# Redesigning an antibody Fv against a bacterial peptidase M15A domain protein

The target is a bacterial peptidase M15A C-terminal domain-containing protein.

Target sequence: MYKYFKESELKNLDPKLCKMLDKARGFASVPFKITSGYRTPEKNKDVGGVKDSSHTQGLAVDLLVRDSTSGGKILLGLAKAGFKRFGFYKDGHIHVDIDKEKPSPCYWIK

Starting Fv, with heavy (HC) and light (LC) chains each numbered sequentially: VH: EVQLVESGGGLVQPGGSLRLSCAASGFDFSWADMHWVRQAPGKGLEWVASIVVNDGFTYYADSVKGRFTISADTSKNTAYLQMNSLRAEDTAVYYCAREGDDQQIRLDYWGQGTLVTVSS VL: DIQMTQSPSSLSASVGDRVTITCRASQSVYIYLAWYQQKPGKAPKLLIYSATTLQSGVPSRFSGSRSGTDFTLTISSLQPEDFATYYCQQVFSYPYTFGQGTKVEIK

Computed backbone of the complex, before any changes:
């Protein structure tokens, strides 16, 4: 049970990730729109994801960034909630994950 | 089955006020993003306002900012549009619409609309 | 605000024709674009979302495509029930602006 997310939005996601997302949303005080969460390996290939994508393990979400101010609030909320891995994408989203098998802390721009 | 039923439209004088209602059923209203979209006679669609029901965040078109207020009552599964300081150009059919609940942004269900006429 | 410029404003076509309607965004909206059909006296009906994804229950003769800020709705073989007005809407950022509409009429 989460304060800011419907259970169906978080389907197949790691419980720690979900709890951190709920906290991050509270800190950010702007809407979080999840544009991608868990991906089957088949779906991941279809959208151009890497083979070992954190999304295929339920460890990642992509969040919509509509403008620079809301993006800043989202980023600060995510960092305050303990996220340490950030991807910034030209298609208007921020990726976060809690994948222990990957470098941390880090960010990337694609 | 998702249903959206607008009510509260009618004839009102310029400067007057009116409250529209959108009664919702067939989905979890407390988690919905709800929208008002209007269409003046013979004209195109204009997005008016939206509310993230769970959080209370609201957004408005510039043409209605400061005059219209969107709100929601989860105990009644109803969204509202309070329209103040009405003008002739606010004359339109007002639709309520639901944003899809599957992480994809789109207005997937619409009500039948309610007519607001603002005449001097 | 993001302006959505639709063209043409109207067109005449015969049953069986291939119909193409375009919509241009004044700045990038990425894939966050929807298409709606509206018949007189009725609420709009969603056809396409995320630029190219067909809404459930919508006939496969409808398709959407994107090239940068240019979006296209195509009806591959026009049917009698397709004579209507079509609108694009960007849903990337508020306000969620619509194009001005394209009326498809019987030739």
């Amino acid at each position: 049970m989460y304060k800011y997310f419907k259970e169906s939005e978080l389907k197949n996601l790691d419980p720690k990730l979900c709890k951190m997302l709920d906290k991050a949303r509270g800190f950010a005080s702007v809407p979080f729109k999840i544009t991608s969460g868990y991906r089957t390996p088949e779906k991941n290939k279809d959208v151009g994801g890497v083979k070992d994508s954190s999304h295929t393990q339920g460890l990642a979400v992509d969040l919509l960034v509509r403008d620079s101010t809301s993006g800043g609030k989202i980023l600060l909320g995510l960092a305050k909630a303990g996220f340490k891995r950030f991807g910034f994408y030209k298609d208007g989203h921020i990726h976060v994950d809690i994948d222990k098998e990957k470098p941390s802390p880090c960010y990337w721009i694609k | 089955e998702v249903q959206l039923v607008e009510s509260g439209g009618g004839l009102v004088q310029p400067g007057g006020s009116l409250r529209l209602s959108c009664a919702a059923s067939g989905f979890d209203f407390s988690w919905a993003d709800m929208h008002w979209v209007r269409q003046a006679p013979g004209k195109g669609l204009e997005w008016v306002a939206s509310i993230v029901v769970n959080d209370g965040f609201t957004y408005y078109a510039d043409s209605v900012k400061g005059r219209f207020t969107i709100s929601a009552d989860t105990s009644k599964n109803t969204a509202y549009l309070q329209m103040n300081s009405l003008r002739a150009e606010d004359t339109a059919v007002y639709y309520c619409a639901r944003e899809g609940d599957d992480q994809q942004i789109r207005l997937d269900y619409w009500g039948q609309g309610t007519l607001v006429t603002v005449s001097s | 605000d993001i302006q959505m410029t639709q063209s043409p404003s109207s067109l005449s076509a015969s049953v069986g024709d291939r119909v193409t309607i375009t919509c241009r965004a004044s700045q990038s909206v990425y894939i966050y674009l929807a298409w709606y059909q509206q018949k007189p006296g009725k609420a709009p009906k969603l056809l396409i979302y995320s630029a190219t994804t067909l809404q459930s229950g919508v006939p496969s003769r409808f398709s959407g495509s994107r090239s940068g800020t240019d979006f296209t709705l195509t009806i591959s073989s026009l049917q009698p029930e397709d004579f209507a007005t079509y609108y694009c809407q960007q849903v990337f950022s508020y306000p969620y602006t619509f194009g001005q509409g394209t009326k498809v009429e019987i030739k």

Nothing here is measured in a lab; all structures and binding effects are computational predictions.

Candidate 1 puts asparagine in place of HC Gln103, a CDR-H3 residue that hydrogen-bonds to the backbone of target Glu9 and rests against Ile34. The variant is predicted to bind about as well as the starting design, which remains the incumbent. The shorter amide only grazes that patch, while HC Asp55 and Asp101 add contacts elsewhere, possibly offsetting the loss.

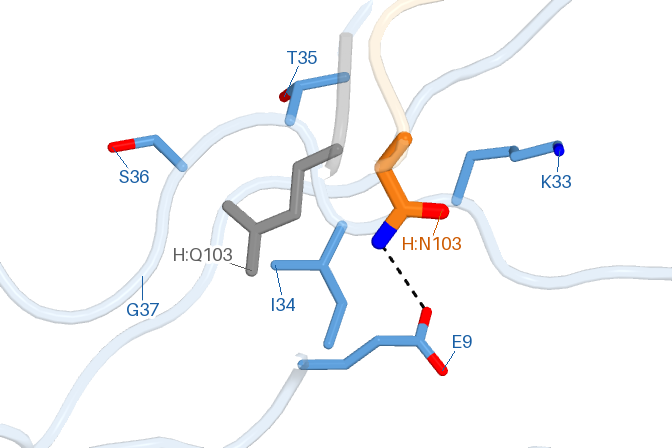
Asparagine (orange) in place of HC Gln103 (gray), with target residues including Glu9, Lys33 and Ile34 in blue. Each close-up shows one of several predicted models, with close polar atoms joined by dashes; the text follows the consensus of the predictions, so the two can differ.

Candidate 2 has leucine in place of LC Tyr30 in CDR-L1. The tyrosine lies against target Lys90, Asp91 and Gly92 and hydrogen-bonds to the Lys90 backbone. Against the incumbent, leucine is predicted to leave a far poorer binder. No reliable pose emerges, so any explanation is tentative, but leucine lacks both the flat ring and the hydroxyl.

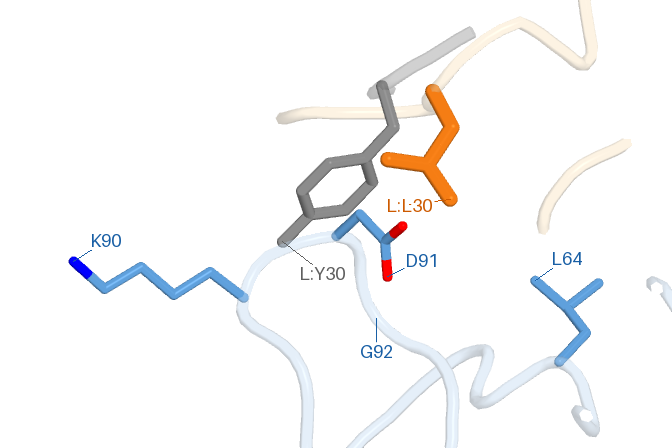
Leucine in place of LC Tyr30, with target Leu64, Lys90, Asp91 and Gly92.

Candidate 3 tries isoleucine in place of HC Phe57, whose ring reaches from CDR-H2 to the target's helical Arg25 and loop residues Ser29, Val30 and Pro31. The expected effect on affinity is detrimental. Isoleucine keeps only Val30 and Pro31, and although HC Val52 and Tyr59 close in on Pro31, that apparently cannot replace the ring's reach.

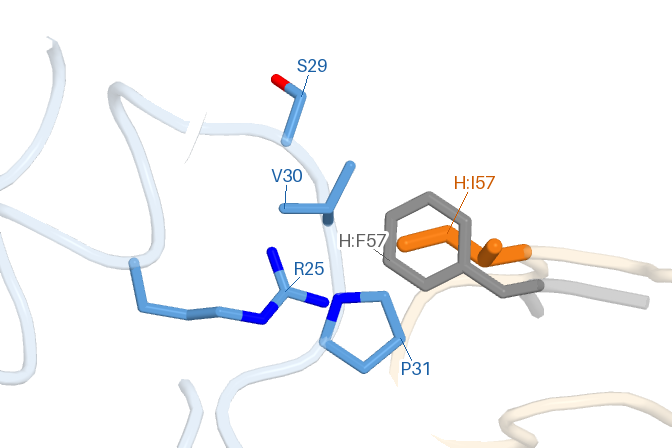
Isoleucine in place of HC Phe57, with target Arg25, Ser29, Val30 and Pro31.

Candidate 4 puts glutamine in place of HC Asp101, the CDR-H3 residue that forms a salt bridge with target Lys6. It is modelled as an equally effective binder, and the incumbent stays. The neutral glutamine hardly meets Lys6, suggesting that the bridge contributes little, as is common for charge pairs that compete with water.

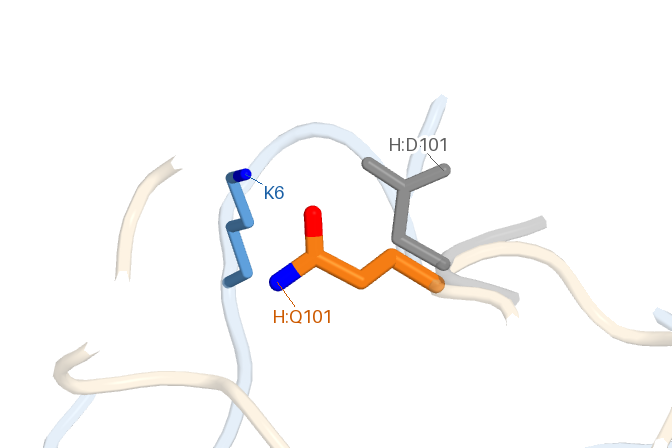
Glutamine in place of HC Asp101, with target Lys6.

Candidate 5 has isoleucine in place of HC Val52, a CDR-H2 residue that only brushes target Pro31. The substitution is predicted to leave a better binder, and this becomes the incumbent. Isoleucine settles against the proline ring, its extra carbon probably filling a nonpolar gap. The gain comes even though HC Asp33 loses a salt bridge to target Lys33 and HC Gln103 loses its bond to Glu9.

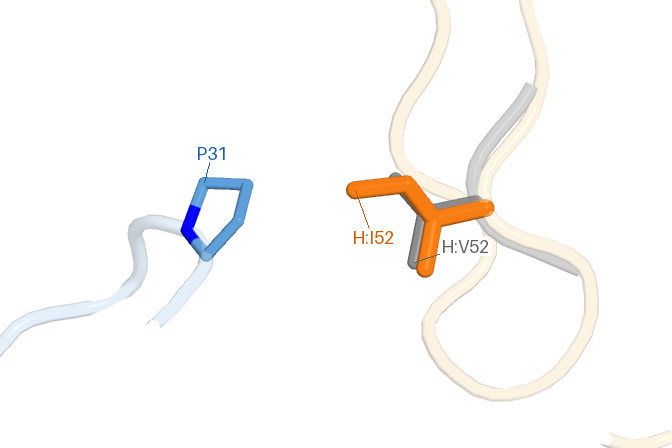
Isoleucine in place of HC Val52, with target Pro31.

Candidate 6 tries tryptophan in place of HC Asn54, which hydrogen-bonds from CDR-H2 to the backbone of target Lys3. The computed effect on affinity is harmful. Tryptophan leans on target Tyr4 and gives up the hydrogen bond. A bulky ring may simply fit this N-terminal loop less well than a compact amide.

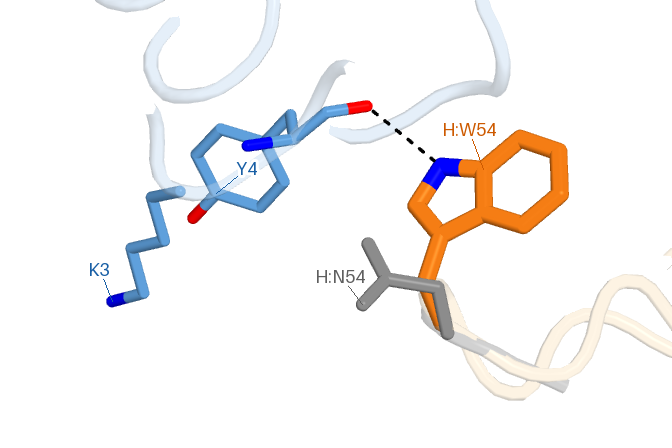
Tryptophan in place of HC Asn54, with target Lys3 and Tyr4.

Candidate 7 puts tyrosine in place of HC Trp31 in CDR-H1, where the indole covers target Tyr4, Phe5 and Lys6. The variant is a weaker binder in the prediction. Tyrosine holds on to Phe5 and Lys6 but loses Tyr4, so this stretch of loop seems to need the broader aromatic surface.

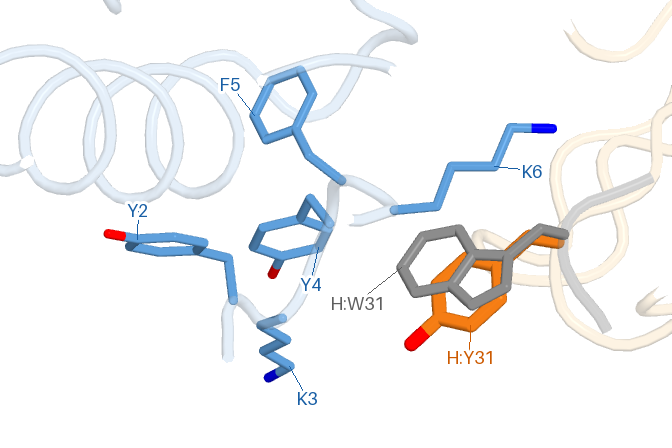
Tyrosine in place of HC Trp31, with target residues Tyr2 through Lys6.

Candidate 8 has tyrosine in place of HC Asn54, the partner of the target's Lys3 backbone. Against the incumbent, it is predicted to leave a poorer binder. Tyrosine keeps a hydrogen bond there and adds packing with Lys3 and Tyr4, while HC Asp101 loses its bridge to Lys6. The contacts do not clearly explain the drop, but bulk is what both substitutions at this position share.

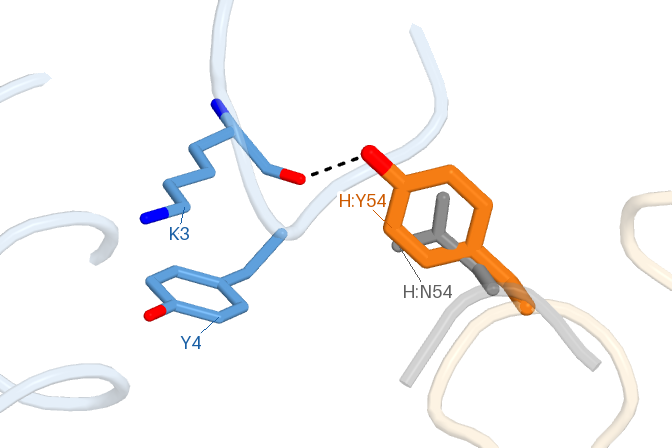
Tyrosine in place of HC Asn54, with target Lys3 and Tyr4.

Candidate 9 tries glutamate in place of LC Phe92. This CDR-L3 residue sits against Leu64 on a target strand, and its backbone hydrogen-bonds to Arg66. The expected effect on affinity is strongly detrimental, and the complex cannot be placed with confidence. A carboxylate may be a poor neighbour for the nonpolar leucine and the target's nearby Asp91.

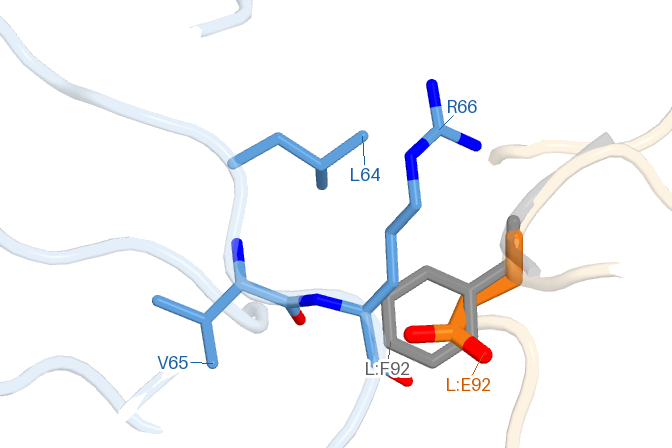
Glutamate in place of LC Phe92, laid onto the earlier design's pose, with target Leu64, Val65 and Arg66.

Candidate 10 puts tryptophan in place of LC Phe92, again the residue touching target Leu64 and Arg66. It is predicted to be a much weaker binder than the incumbent. This model also lacks a dependable pose. One possibility is that the larger, rigid indole does not fit the available space.

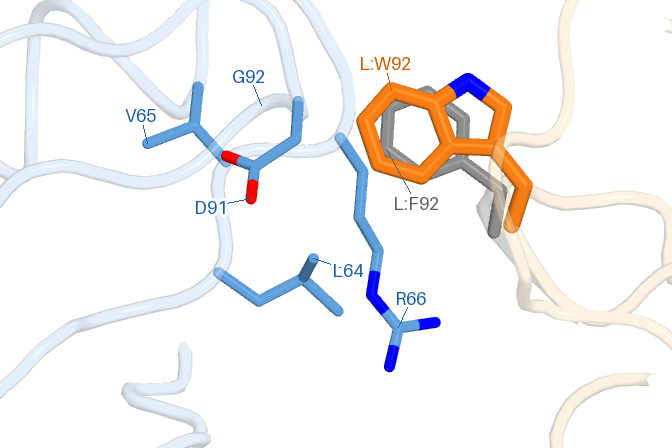
Tryptophan in place of LC Phe92, with target Leu64, Val65, Arg66, Asp91 and Gly92.

Candidate 11 has lysine in place of LC Phe92, at the same contact with target Leu64 and Arg66. The substitution is predicted to leave a better binder, which takes over as incumbent. Lysine keeps both interactions and adds a hydrogen bond to the Val65 backbone. LC Ser93 now bonds to the Arg66 backbone, and LC Tyr30 trades Lys90 and Gly92 for a hydrogen bond to Asp91. Lysine probably suits the site because its slender chain packs on leucine while its amine donates to a carbonyl, which glutamate cannot do and bulky tryptophan may be badly placed to do.

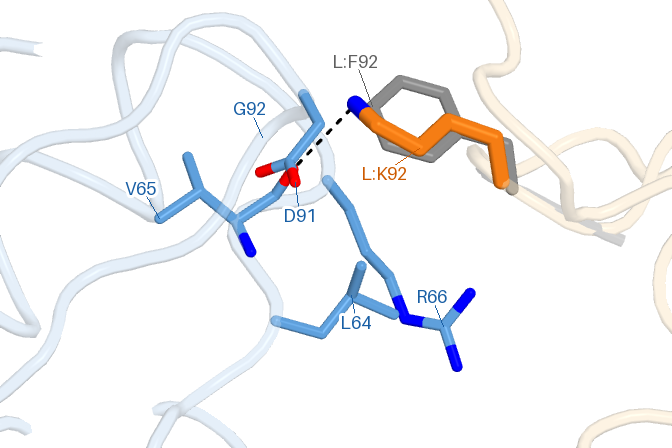
Lysine in place of LC Phe92, with target Leu64, Val65, Arg66, Asp91 and Gly92.

Candidate 12 tries tyrosine in place of HC Gln103, which by now just rests on target Ile34. The computed effect on affinity is beneficial, and the tyrosine is carried forward. It packs against Glu9, the Ile34–Ser36 strand and Gly37, and restores a hydrogen bond to the Glu9 backbone. HC Asp102 also gains a backbone bond to target Lys33. A long ring with a polar tip seems to fill a surface that both amides leave largely uncovered.

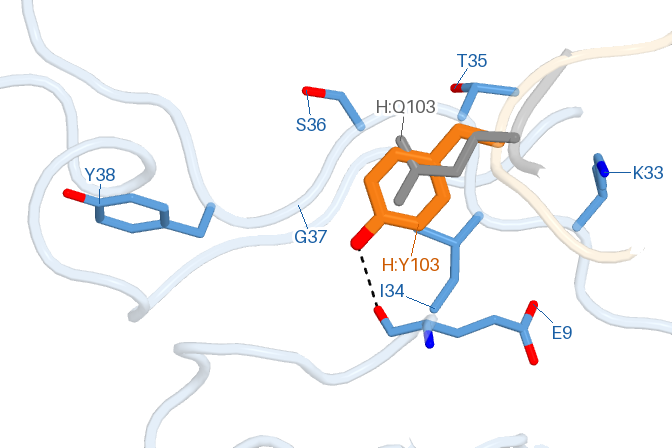
Tyrosine in place of HC Gln103, with target Glu9 and Lys33 through Tyr38.

Candidate 13 puts leucine in place of HC Phe57, which still spans target Arg25, Ser29, Val30 and Pro31. The variant is predicted to bind far more weakly than the incumbent. Like isoleucine, leucine reaches only Val30 and Pro31, and HC Asp102 also loses its bond to Lys33. Being hydrophobic seems insufficient here without a ring that extends to Arg25 and Ser29.

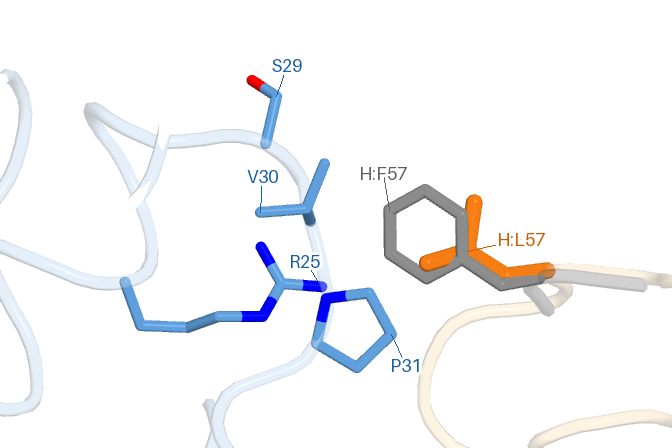
Leucine in place of HC Phe57, with target Arg25, Ser29, Val30 and Pro31.

Candidate 14 has asparagine in place of HC Asp33, a CDR-H1 residue with no lasting target contact in the incumbent. Binding is predicted to be essentially unchanged, so the aspartate stays. Asparagine finds no steady partner either, and with the original salt bridge already gone, the charge probably has little left to do.

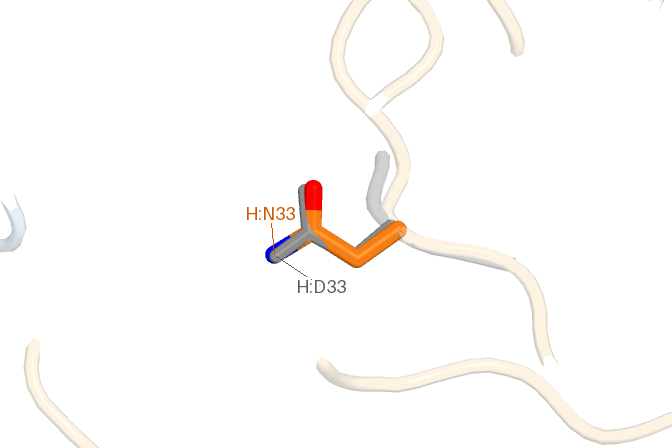
Asparagine in place of HC Asp33, with no target residue near enough to draw.

Candidate 15 tries glutamine in place of LC Tyr94, a CDR-L3 residue that lies against target Arg66. The expected effect on affinity is severely detrimental. Glutamine scarcely reaches the arginine, and new packing between LC Tyr32 and target Thr35 does not make up for it. Aromatic faces pair well with arginine's flat, charged group, which is probably what is lost.

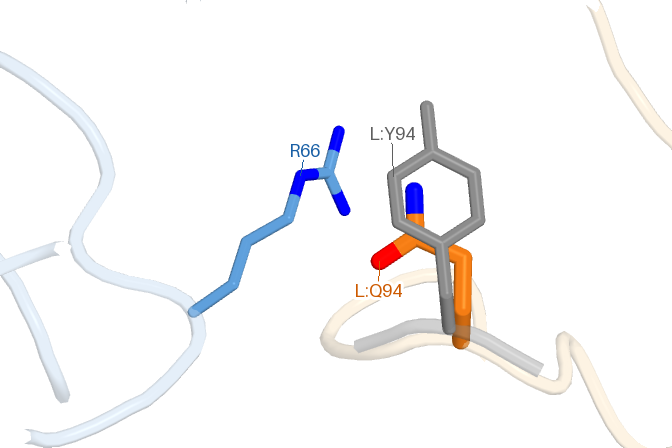
Glutamine in place of LC Tyr94, with target Arg66.

Candidate 16 puts serine in place of HC Gln104 in CDR-H3, which hydrogen-bonds to target Lys33 through its own backbone. It is predicted to be about as effective a binder as the incumbent, which is retained. Serine makes the same bond, so the side chain appears to matter little.

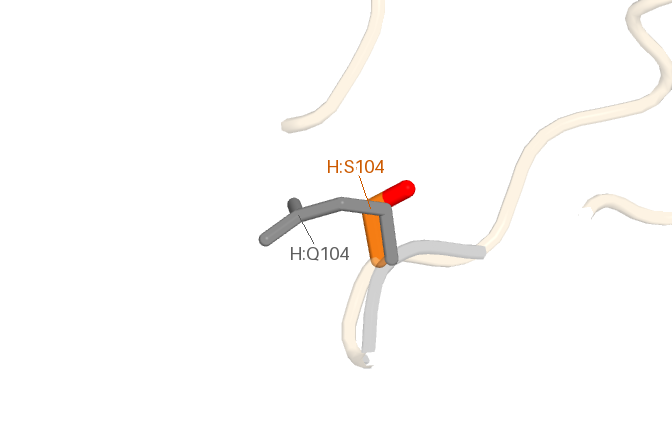
Serine in place of HC Gln104, with no target residue near enough to draw.

The best design overall is candidate 12, which combines isoleucine in place of HC Val52, lysine in place of LC Phe92 and tyrosine in place of HC Gln103. It is predicted to bind far better than the starting Fv, with a confidently modelled interface.

Final sequence: VH: EVQLVESGGGLVQPGGSLRLSCAASGFDFSWADMHWVRQAPGKGLEWVASIIVNDGFTYYADSVKGRFTISADTSKNTAYLQMNSLRAEDTAVYYCAREGDDYQIRLDYWGQGTLVTVSS VL: DIQMTQSPSSLSASVGDRVTITCRASQSVYIYLAWYQQKPGKAPKLLIYSATTLQSGVPSRFSGSRSGTDFTLTISSLQPEDFATYYCQQVKSYPYTFGQGTKVEIK

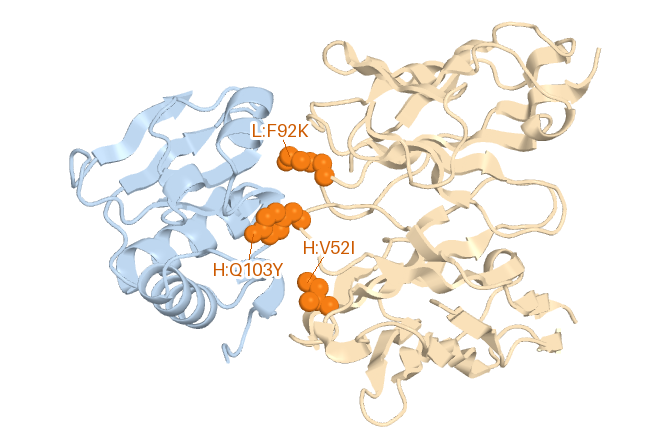
The final complex, with the target pale blue, the binder pale orange and the side chains that differ from the start as orange spheres.

For this target, the predictions favor aromatic rings at several anchor points: HC Trp31 over target Tyr4–Lys6, HC Phe57 between Arg25 and Pro31, and HC Tyr103 across Glu9 and Ile34–Gly37. On the light chain they favor Tyr30 by target Asp91 and Tyr94 against Arg66, which LC Tyr96 also holds. Target Pro31 appears to reward the snug aliphatic fit of HC Ile52. Exposed target backbone suits well-sized hydrogen-bonding side chains, with compact HC Asn54 at Lys3 and long, flexible LC Lys92 at Val65.

The predictions argue against shrinking the anchor rings or replacing them with aliphatic or amide side chains, against large aromatics at HC 54, and against glutamate or tryptophan at LC 92. HC 33, 101 and 104 each tolerate the neutral polar replacement tried, so the modelled interface seems to depend more on well-fitted packing and backbone hydrogen bonds than on the salt bridges to target Lys6 and Lys33.